Interviewer: How does a binder cover exposed hydrocarbon when charged side chains lie all around it? That is the problem on this largely helical face of a RelE/ParE family toxin from a Citromicrobium type II toxin-antitoxin system.

The target sequence: MTDLVISEAARADLREIVDYIARDNPERAETFLDELLARITAVAEHPQAYPVRTDWPVPVRAAVHRRYLIVFREQEQRVEIARVLHSARDIPAILRDQ

The starting nanobody, numbered sequentially along its chain: QVQLQESGGGLEQPGGSLRLSCATSGVDVRKVLMGWYRQAPGKQRELVATFTKLGRGTYADFVEGRFTISRDNAKNTVYLQMNGLRPEDTAVYYCHALESDIEDISIATYWGQGTQVTVSS

Here is the predicted structure of the unmutated complex.
């Protein structure tokens, strides 16, 4: 059984996404949060399906949901969600500046 | 405190049907994201279907058209109707509940013990 942790940075990312959507569509913001959390749960059950990114400055994995990347690491039966970022952003720069 | 109890698994022929039930206590099925996962021998657990808080079913690509997830609010129970069964559907099926809070972005998850579905080849 894999232990799942959502980091403070990822919680802040999720809050920002939810708030952005909710400005025009509160119902969609709630359903989209549910989709992201369900994806995160599924990722935590099978993290090895997502190879470590060798093109990024830190050894992390990523899963895609819509236009967002769920950035995470796995170690010793623990999955930590590090960030949830729109795919159009400069992901390497953001990860480097953590 | 939160308990999920699956039932309805069994042995079927290809093309057959089964209905899985997940009796839930300690949480209101209307206020959580309910779902079904499955795990075949030697494989990792994979998502099959979810039922959103707003009453909408979503499905993994491999399932589309054959399975239907539903919820009975009065019985606090979630179902998975499985039609057109194939040998590759053979797995232990797990009920799953995801409790989230949009205000502080928190999550808690719960799993049932699983029910075996076997489809003969």
């Amino acid at each position: 059984m894999t232990d799942l942790v959502i980091s403070e940075a990822a919680r802040a990312d999720l809050r920002e996404i939810v708030d952005y959507i909710a400005r025009d569509n509160p119902e969609r913001a709630e359903t989209f949060l549910d989709e992201l959390l369900a994806r995160i749960t599924a990722v935590a059950e099978h993290p090895q399906a997502y190879p470590v990114r060798t093109d990024w400055p830190v050894p992390v994995r990523a899963a895609v949901h819509r236009r967002y990347l769920i950035v995470f690491r796995e170690q010793e039966q623990r999955v930590e969600i590090a960030r949830v970022l729109h795919s159009a952003r400069d992901i390497p720069a953001i990860l480097r500046d953590q | 405190q939160v308990q999920l109890q699956e039932s309805g698994g069994g042995l079927e022929q290809p093309g057959g049907s089964l209905r899985l039930s997940c009796a839930t206590s300690g949480v209101d099925v209307r206020k959580v994201l309910m779902g079904w996962y499955r795990q075949a021998p030697g494989k990792q657990r994979e998502l099959v279907a979810t039922f959103t808080k707003l009453g909408r079913g979503t499905y993994a690509d491999f399932v589309e058209g054959r399975f239907t997830i539903s919820r009975d609010n009065a019985k606090n129970t979630v179902y998975l109707q499985m039609n057109g069964l194939r040998p590759e559907d053979t797995a232990v099926y797990y009920c799953h509940a995801l409790e989230s809070d949009i205000e502080d972005i928190s999550i808690a998850t719960y799993w049932g013990q699983g029910t075996q579905v076997t489809v003969s080849s």

Designer: All the structures and binding outcomes here are computed predictions, not measurements.

Interviewer: The first round is S100→L + E103→I, in the binder's CDR3 loop. S100 grazes target D34 and L37, and E103's backbone hydrogen-bonds to target R15. Which binds more tightly, variant or start?

Designer: The start, by a wide predicted margin. The variant has no reliable pose, so contacts cannot tell us which change hurts.

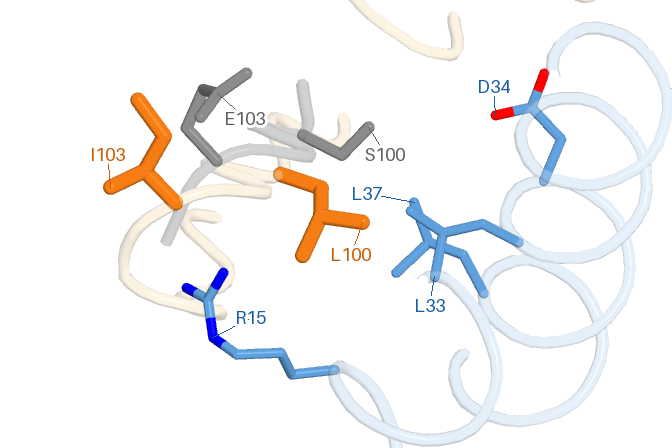
S100→L + E103→I, with old side chains gray, new ones orange, and target R15, L33, D34 and L37 blue. The close-ups each come from a single predicted structure, whose polar contacts are dashed; the text counts only contacts that most of the models share.

Interviewer: What happens with L98→T + I105→D? L98 rests on target L37, while I105 nestles against target R11, L14, R15 and L33, with a backbone hydrogen bond to R11.

Designer: Predicted binding deteriorates sharply, leaving no dependable pose. Burying aspartate's charge would plausibly be costly, though threonine also removes hydrocarbon.

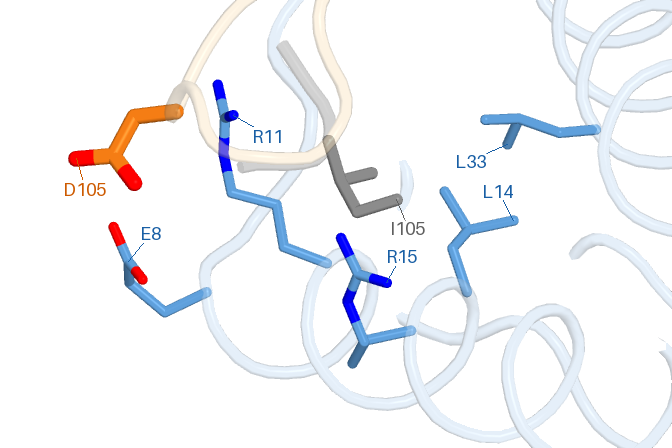
I105→D, overlaid on the earlier pose, with target E8, R11, L14, R15 and L33.

Interviewer: K53→Q + I105→V shortens that isoleucine and replaces a CDR2 lysine salt-bridged to target D34. Is affinity enhanced?

Designer: No, modelled affinity is greatly diminished, and the placement is uncertain. Glutamine lacks the charge and valine is one carbon smaller; either could matter.

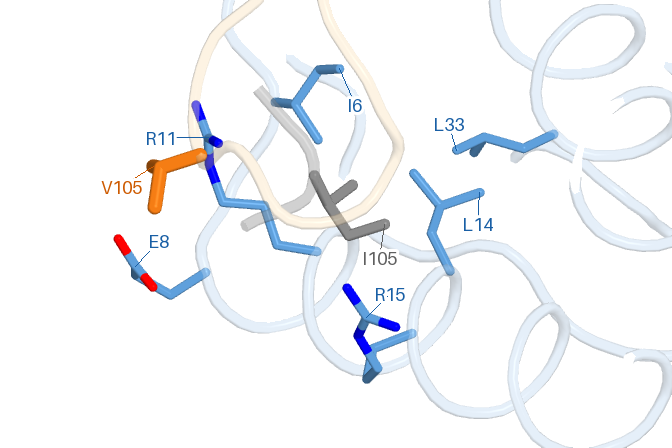
I105→V, overlaid on the earlier pose, with target I6, E8, R11, L14, R15 and L33.

Interviewer: Binder L33, in CDR1, touches target A38, and binder L98 touches target L37. If I only want tighter binders, does L33→F + L98→N qualify?

Designer: It doesn't; expected binding falls steeply. Without a trustworthy pose, I can only suspect the ring's bulk or a polar amide facing leucine.

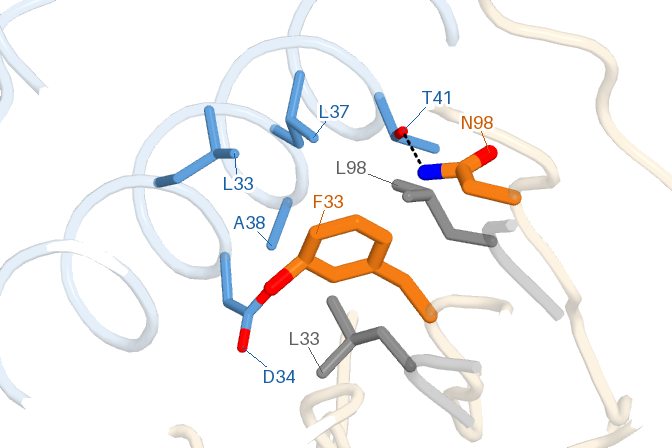
L33→F + L98→N beside target L33, D34, L37, A38 and T41.

Interviewer: Is K53→R + S106→Y a downgrade? K53 pairs with target D34, and S106 in CDR3 brushes target R11.

Designer: Yes, a large predicted downgrade, with no settled pose. Arginine keeps the charge, so its shape or tyrosine's size may be responsible.

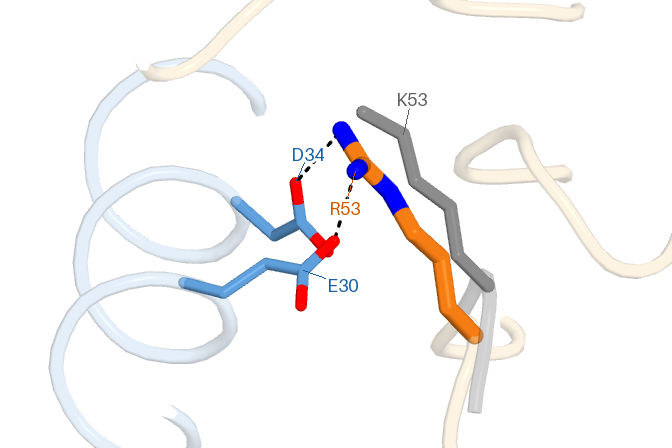
K53→R beside target E30 and D34.

Interviewer: I102→W + I105→Q replaces two CDR3 isoleucines that share target L33. I102 also contacts target V18 and E30, and its backbone bonds to target R15. An improvement?

Designer: No, a predicted step backward, without a clear pose. Tryptophan may be too large, or glutamine too polar, for this patch.

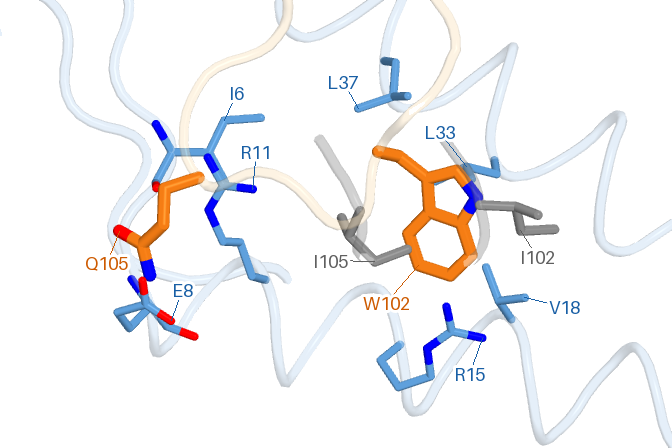
I102→W + I105→Q, overlaid on the earlier pose, with target I6, E8, R11, R15, V18, L33 and L37.

Interviewer: Take I102→V alone, at those same contacts. Does it or the best design so far bind more tightly?

Designer: The best design so far, in the predictions. Valine keeps target L33 but loses V18, E30 and the R15 bond, suggesting that isoleucine's extra reach helps seat the loop.

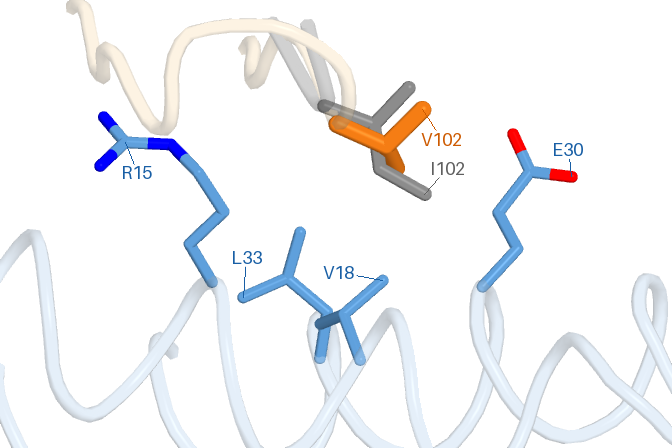
I102→V beside target R15, V18, E30 and L33.

Interviewer: What happens with K53→I + L98→F, replacing the partners of target D34 and L37?

Designer: Computed binding deteriorates badly, and no convincing pose emerges. Isoleucine cannot form a salt bridge, and phenylalanine may not fit where leucine does.

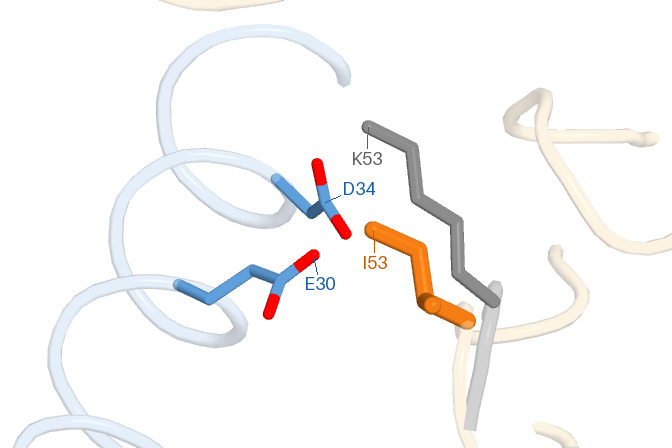
K53→I, overlaid on the earlier pose, with target E30 and D34.

Interviewer: Does E103→Q + I105→D enhance affinity? The old backbones bond to target R15 and R11, and I105 covers the patch around target L14.

Designer: No, predicted affinity is diminished and the pose unresolved. Putting charge on that hydrophobic patch is again a plausible cause, though not isolated.

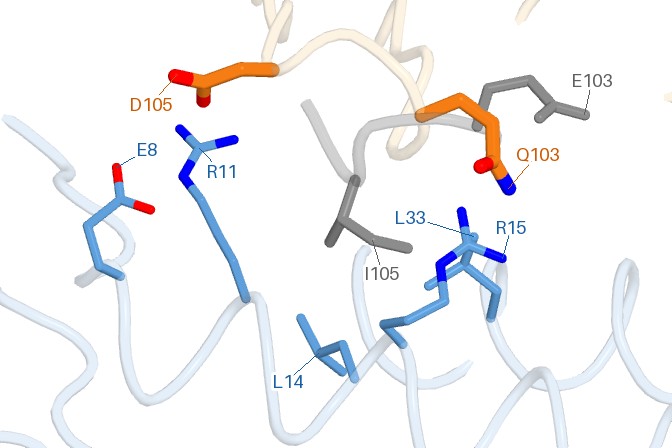
E103→Q + I105→D, overlaid on the earlier pose, with target E8, R11, L14, R15 and L33.

Interviewer: L33→M changes only the binder leucine against target A38. Does it qualify as a gain?

Designer: It qualifies; predicted binding goes up, making this the best design so far. Methionine keeps target A38 and adds D34, perhaps because its flexible, unbranched chain reaches further along the helix. Binder framework residue Q44 also gains packing and a hydrogen bond with target Q48.

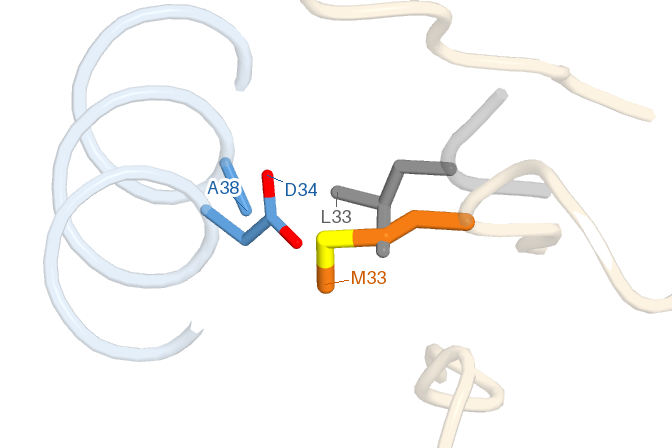
L33→M beside target D34 and A38.

Interviewer: On that background, is E103→A + I107→F a downgrade? E103 has its backbone bond to target R15, and I107 in CDR3 leans on target L37.

Designer: No, a predicted upgrade, and both changes carry forward. Alanine keeps the bond, which needs no glutamate side chain. Phenylalanine spans target L4, I6 and L37, and binder I102 picks up target A29. The ring probably fills hydrophobic space between strand and helix, but I cannot credit either change alone.

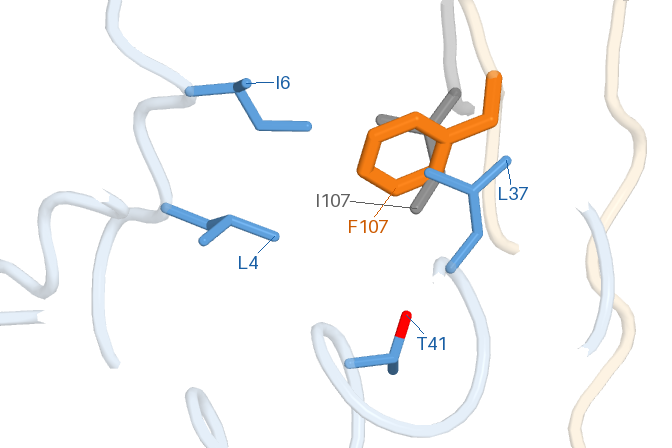
I107→F beside target L4, I6, L37 and T41.

Interviewer: Is T52→N + S106→T an improvement? T52 in CDR2 has no steady contact, and S106 only skims target R11 and L37.

Designer: Yes, a modelled improvement, and both stay. N52 meets target T31, while T106 hardly reaches target R11. Binder L98 adds target D34 and binder F107 adds target T41, although binder Y37 loses target A42 and E45. The loops may settle better at the framework's expense; which change drives that is unclear.

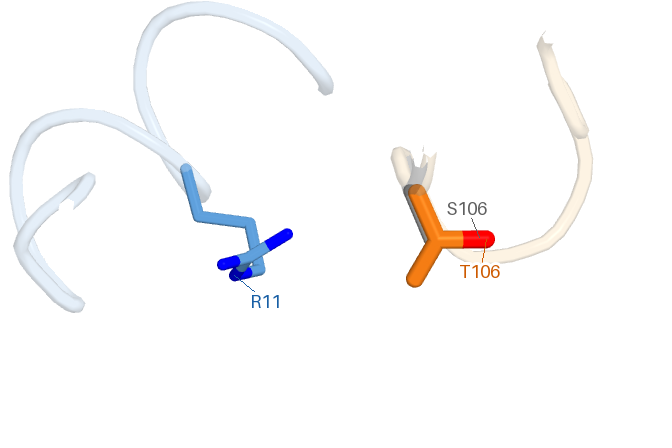
S106→T beside target R11.

Interviewer: I102→H replaces a residue now touching target V18, A29, E30 and L33 and bonding to R15. Which binds more tightly, the variant or the best design so far?

Designer: The predictions favor the best design so far. Histidine keeps target E30 and L33 and hydrogen-bonds to D34, but gives up V18, A29 and R15. Binder Q44 loses its bond to target H46, and binder K53 its bridge to target E30. The new polar bond apparently cannot repay those losses.

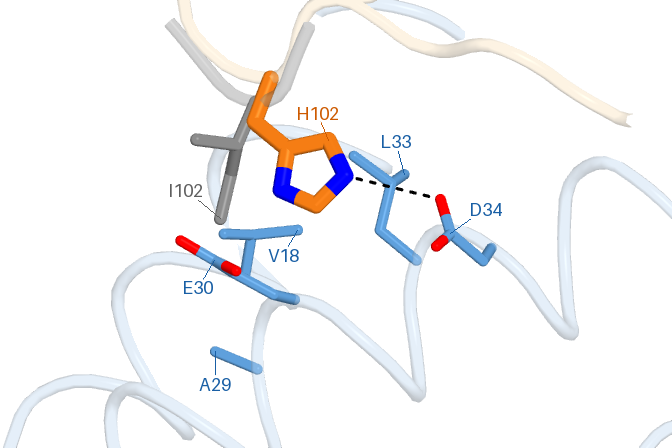
I102→H beside target V18, A29, E30, L33 and D34.

Interviewer: What happens with I105→S alone, where isoleucine lies against target R11, L14, R15 and L33?

Designer: Predicted binding deteriorates severely, with no credible pose. This isolates the position: serine is probably too small and polar to cover the leucines and the arginines' hydrocarbon stems.

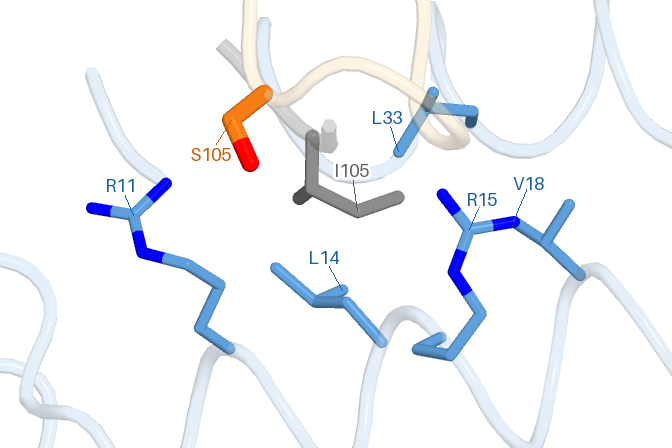
I105→S, overlaid on the earlier pose, with target R11, L14, R15, V18 and L33.

Interviewer: Does N52→I + F107→E enhance affinity? N52 contacts target T31, and F107 covers target I6, L37 and T41.

Designer: No, expected affinity is much diminished, and the placement is unreliable. Glutamate probably suits that largely nonpolar surface poorly, though losing asparagine may contribute.

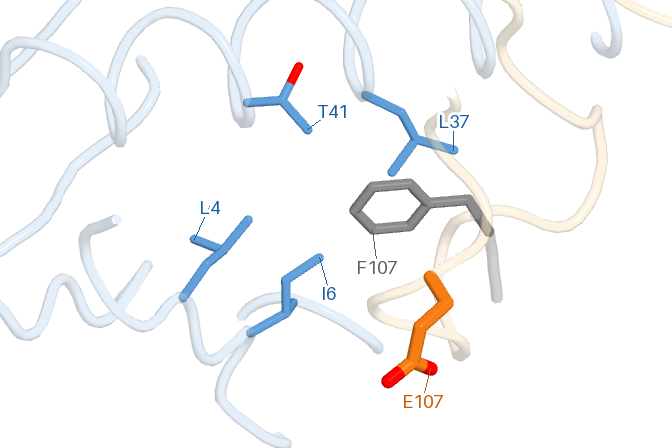
F107→E, overlaid on the earlier pose, with target L4, I6, L37 and T41.

Interviewer: Does L54→M + L98→N qualify as a gain? L54 in CDR2 rests on target E27 and T31, and L98 on target D34, L37 and A38.

Designer: It doesn't; computed binding drops a long way. Both new residues merely graze the helix, binder N52 loses target T31, and binder F107 trades target T41 for L4. Looser packing is the likely cause, from either change or both.

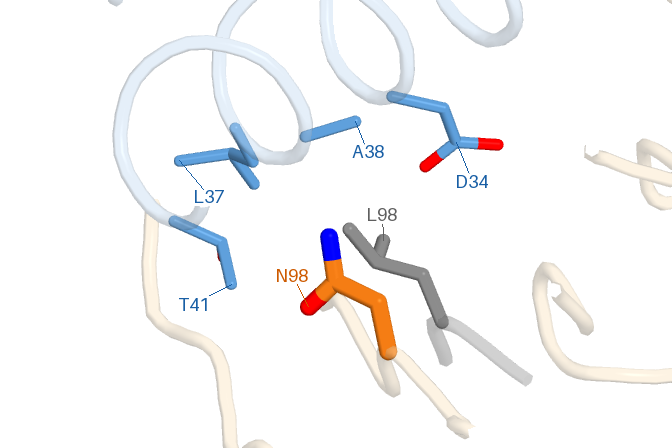
L98→N beside target D34, L37, A38 and T41.

Interviewer: Is A103→V + T109→S a downgrade? A103's backbone bonds to target R15, and T109 in CDR3 lightly touches target T41.

Designer: Yes, a predicted downgrade. Both contacts persist, while binder F107 loses target T41. The contacts at the changed positions don't explain it.

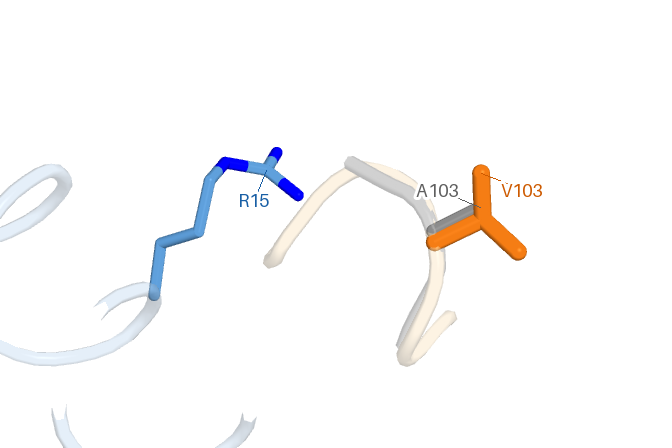
A103→V beside target R15.

Interviewer: Binder S100 now hydrogen-bonds to target D34. Is S100→G an improvement?

Designer: No, a large step backward in predicted binding. Glycine makes no lasting contact, and the binder sits differently. Removing the hydroxyl and loosening the backbone could both unsettle CDR3.

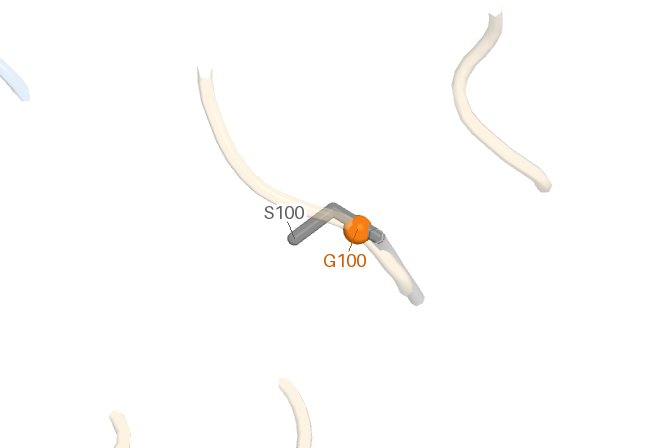
S100→G, with the old binder overlaid on the new pose and no target residue close enough to draw.

Interviewer: Which design is best overall?

Designer: The one carrying L33→M + T52→N + E103→A + S106→T + I107→F. It is predicted to bind far better than the start, with a confidently modelled interface.

Its sequence: QVQLQESGGGLEQPGGSLRLSCATSGVDVRKVMMGWYRQAPGKQRELVATFNKLGRGTYADFVEGRFTISRDNAKNTVYLQMNGLRPEDTAVYYCHALESDIADITFATYWGQGTQVTVSS

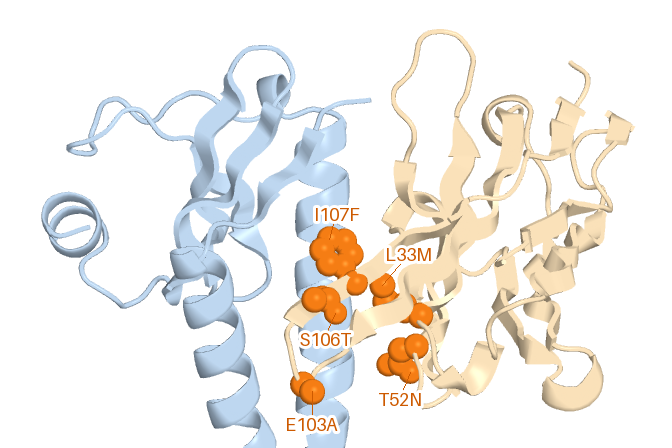
The final complex, with the target pale blue, the binder pale orange and changed side chains as orange spheres.

Interviewer: So what does this target want from a binder?

Designer: The predictions favor a well-fitted hydrophobic CDR3: isoleucines at 102 and 105 around target L14, V18 and L33, leucine at 98 on target L37, and phenylalanine at 107 reaching target I6. The isoleucines have support from single changes, whereas 98 and 107 only ever change with a partner. The loop's backbone bonds to target R11 and R15, and alanine suffices at binder position 103.

Along the acidic helix, they favor binder K53 bridging target E30 and D34, with binder S100 hydrogen-bonding to that aspartate and binder M33 lying against it. Binder N52 and L54 cover target T31, while framework Q44 and R45 engage target H46 and E45.

They argue against shrinking the hydrophobic anchors, making them polar or charged, or putting glycine at 100. Extra bulk is no general remedy either, since most variants that add an aromatic ring fare worse.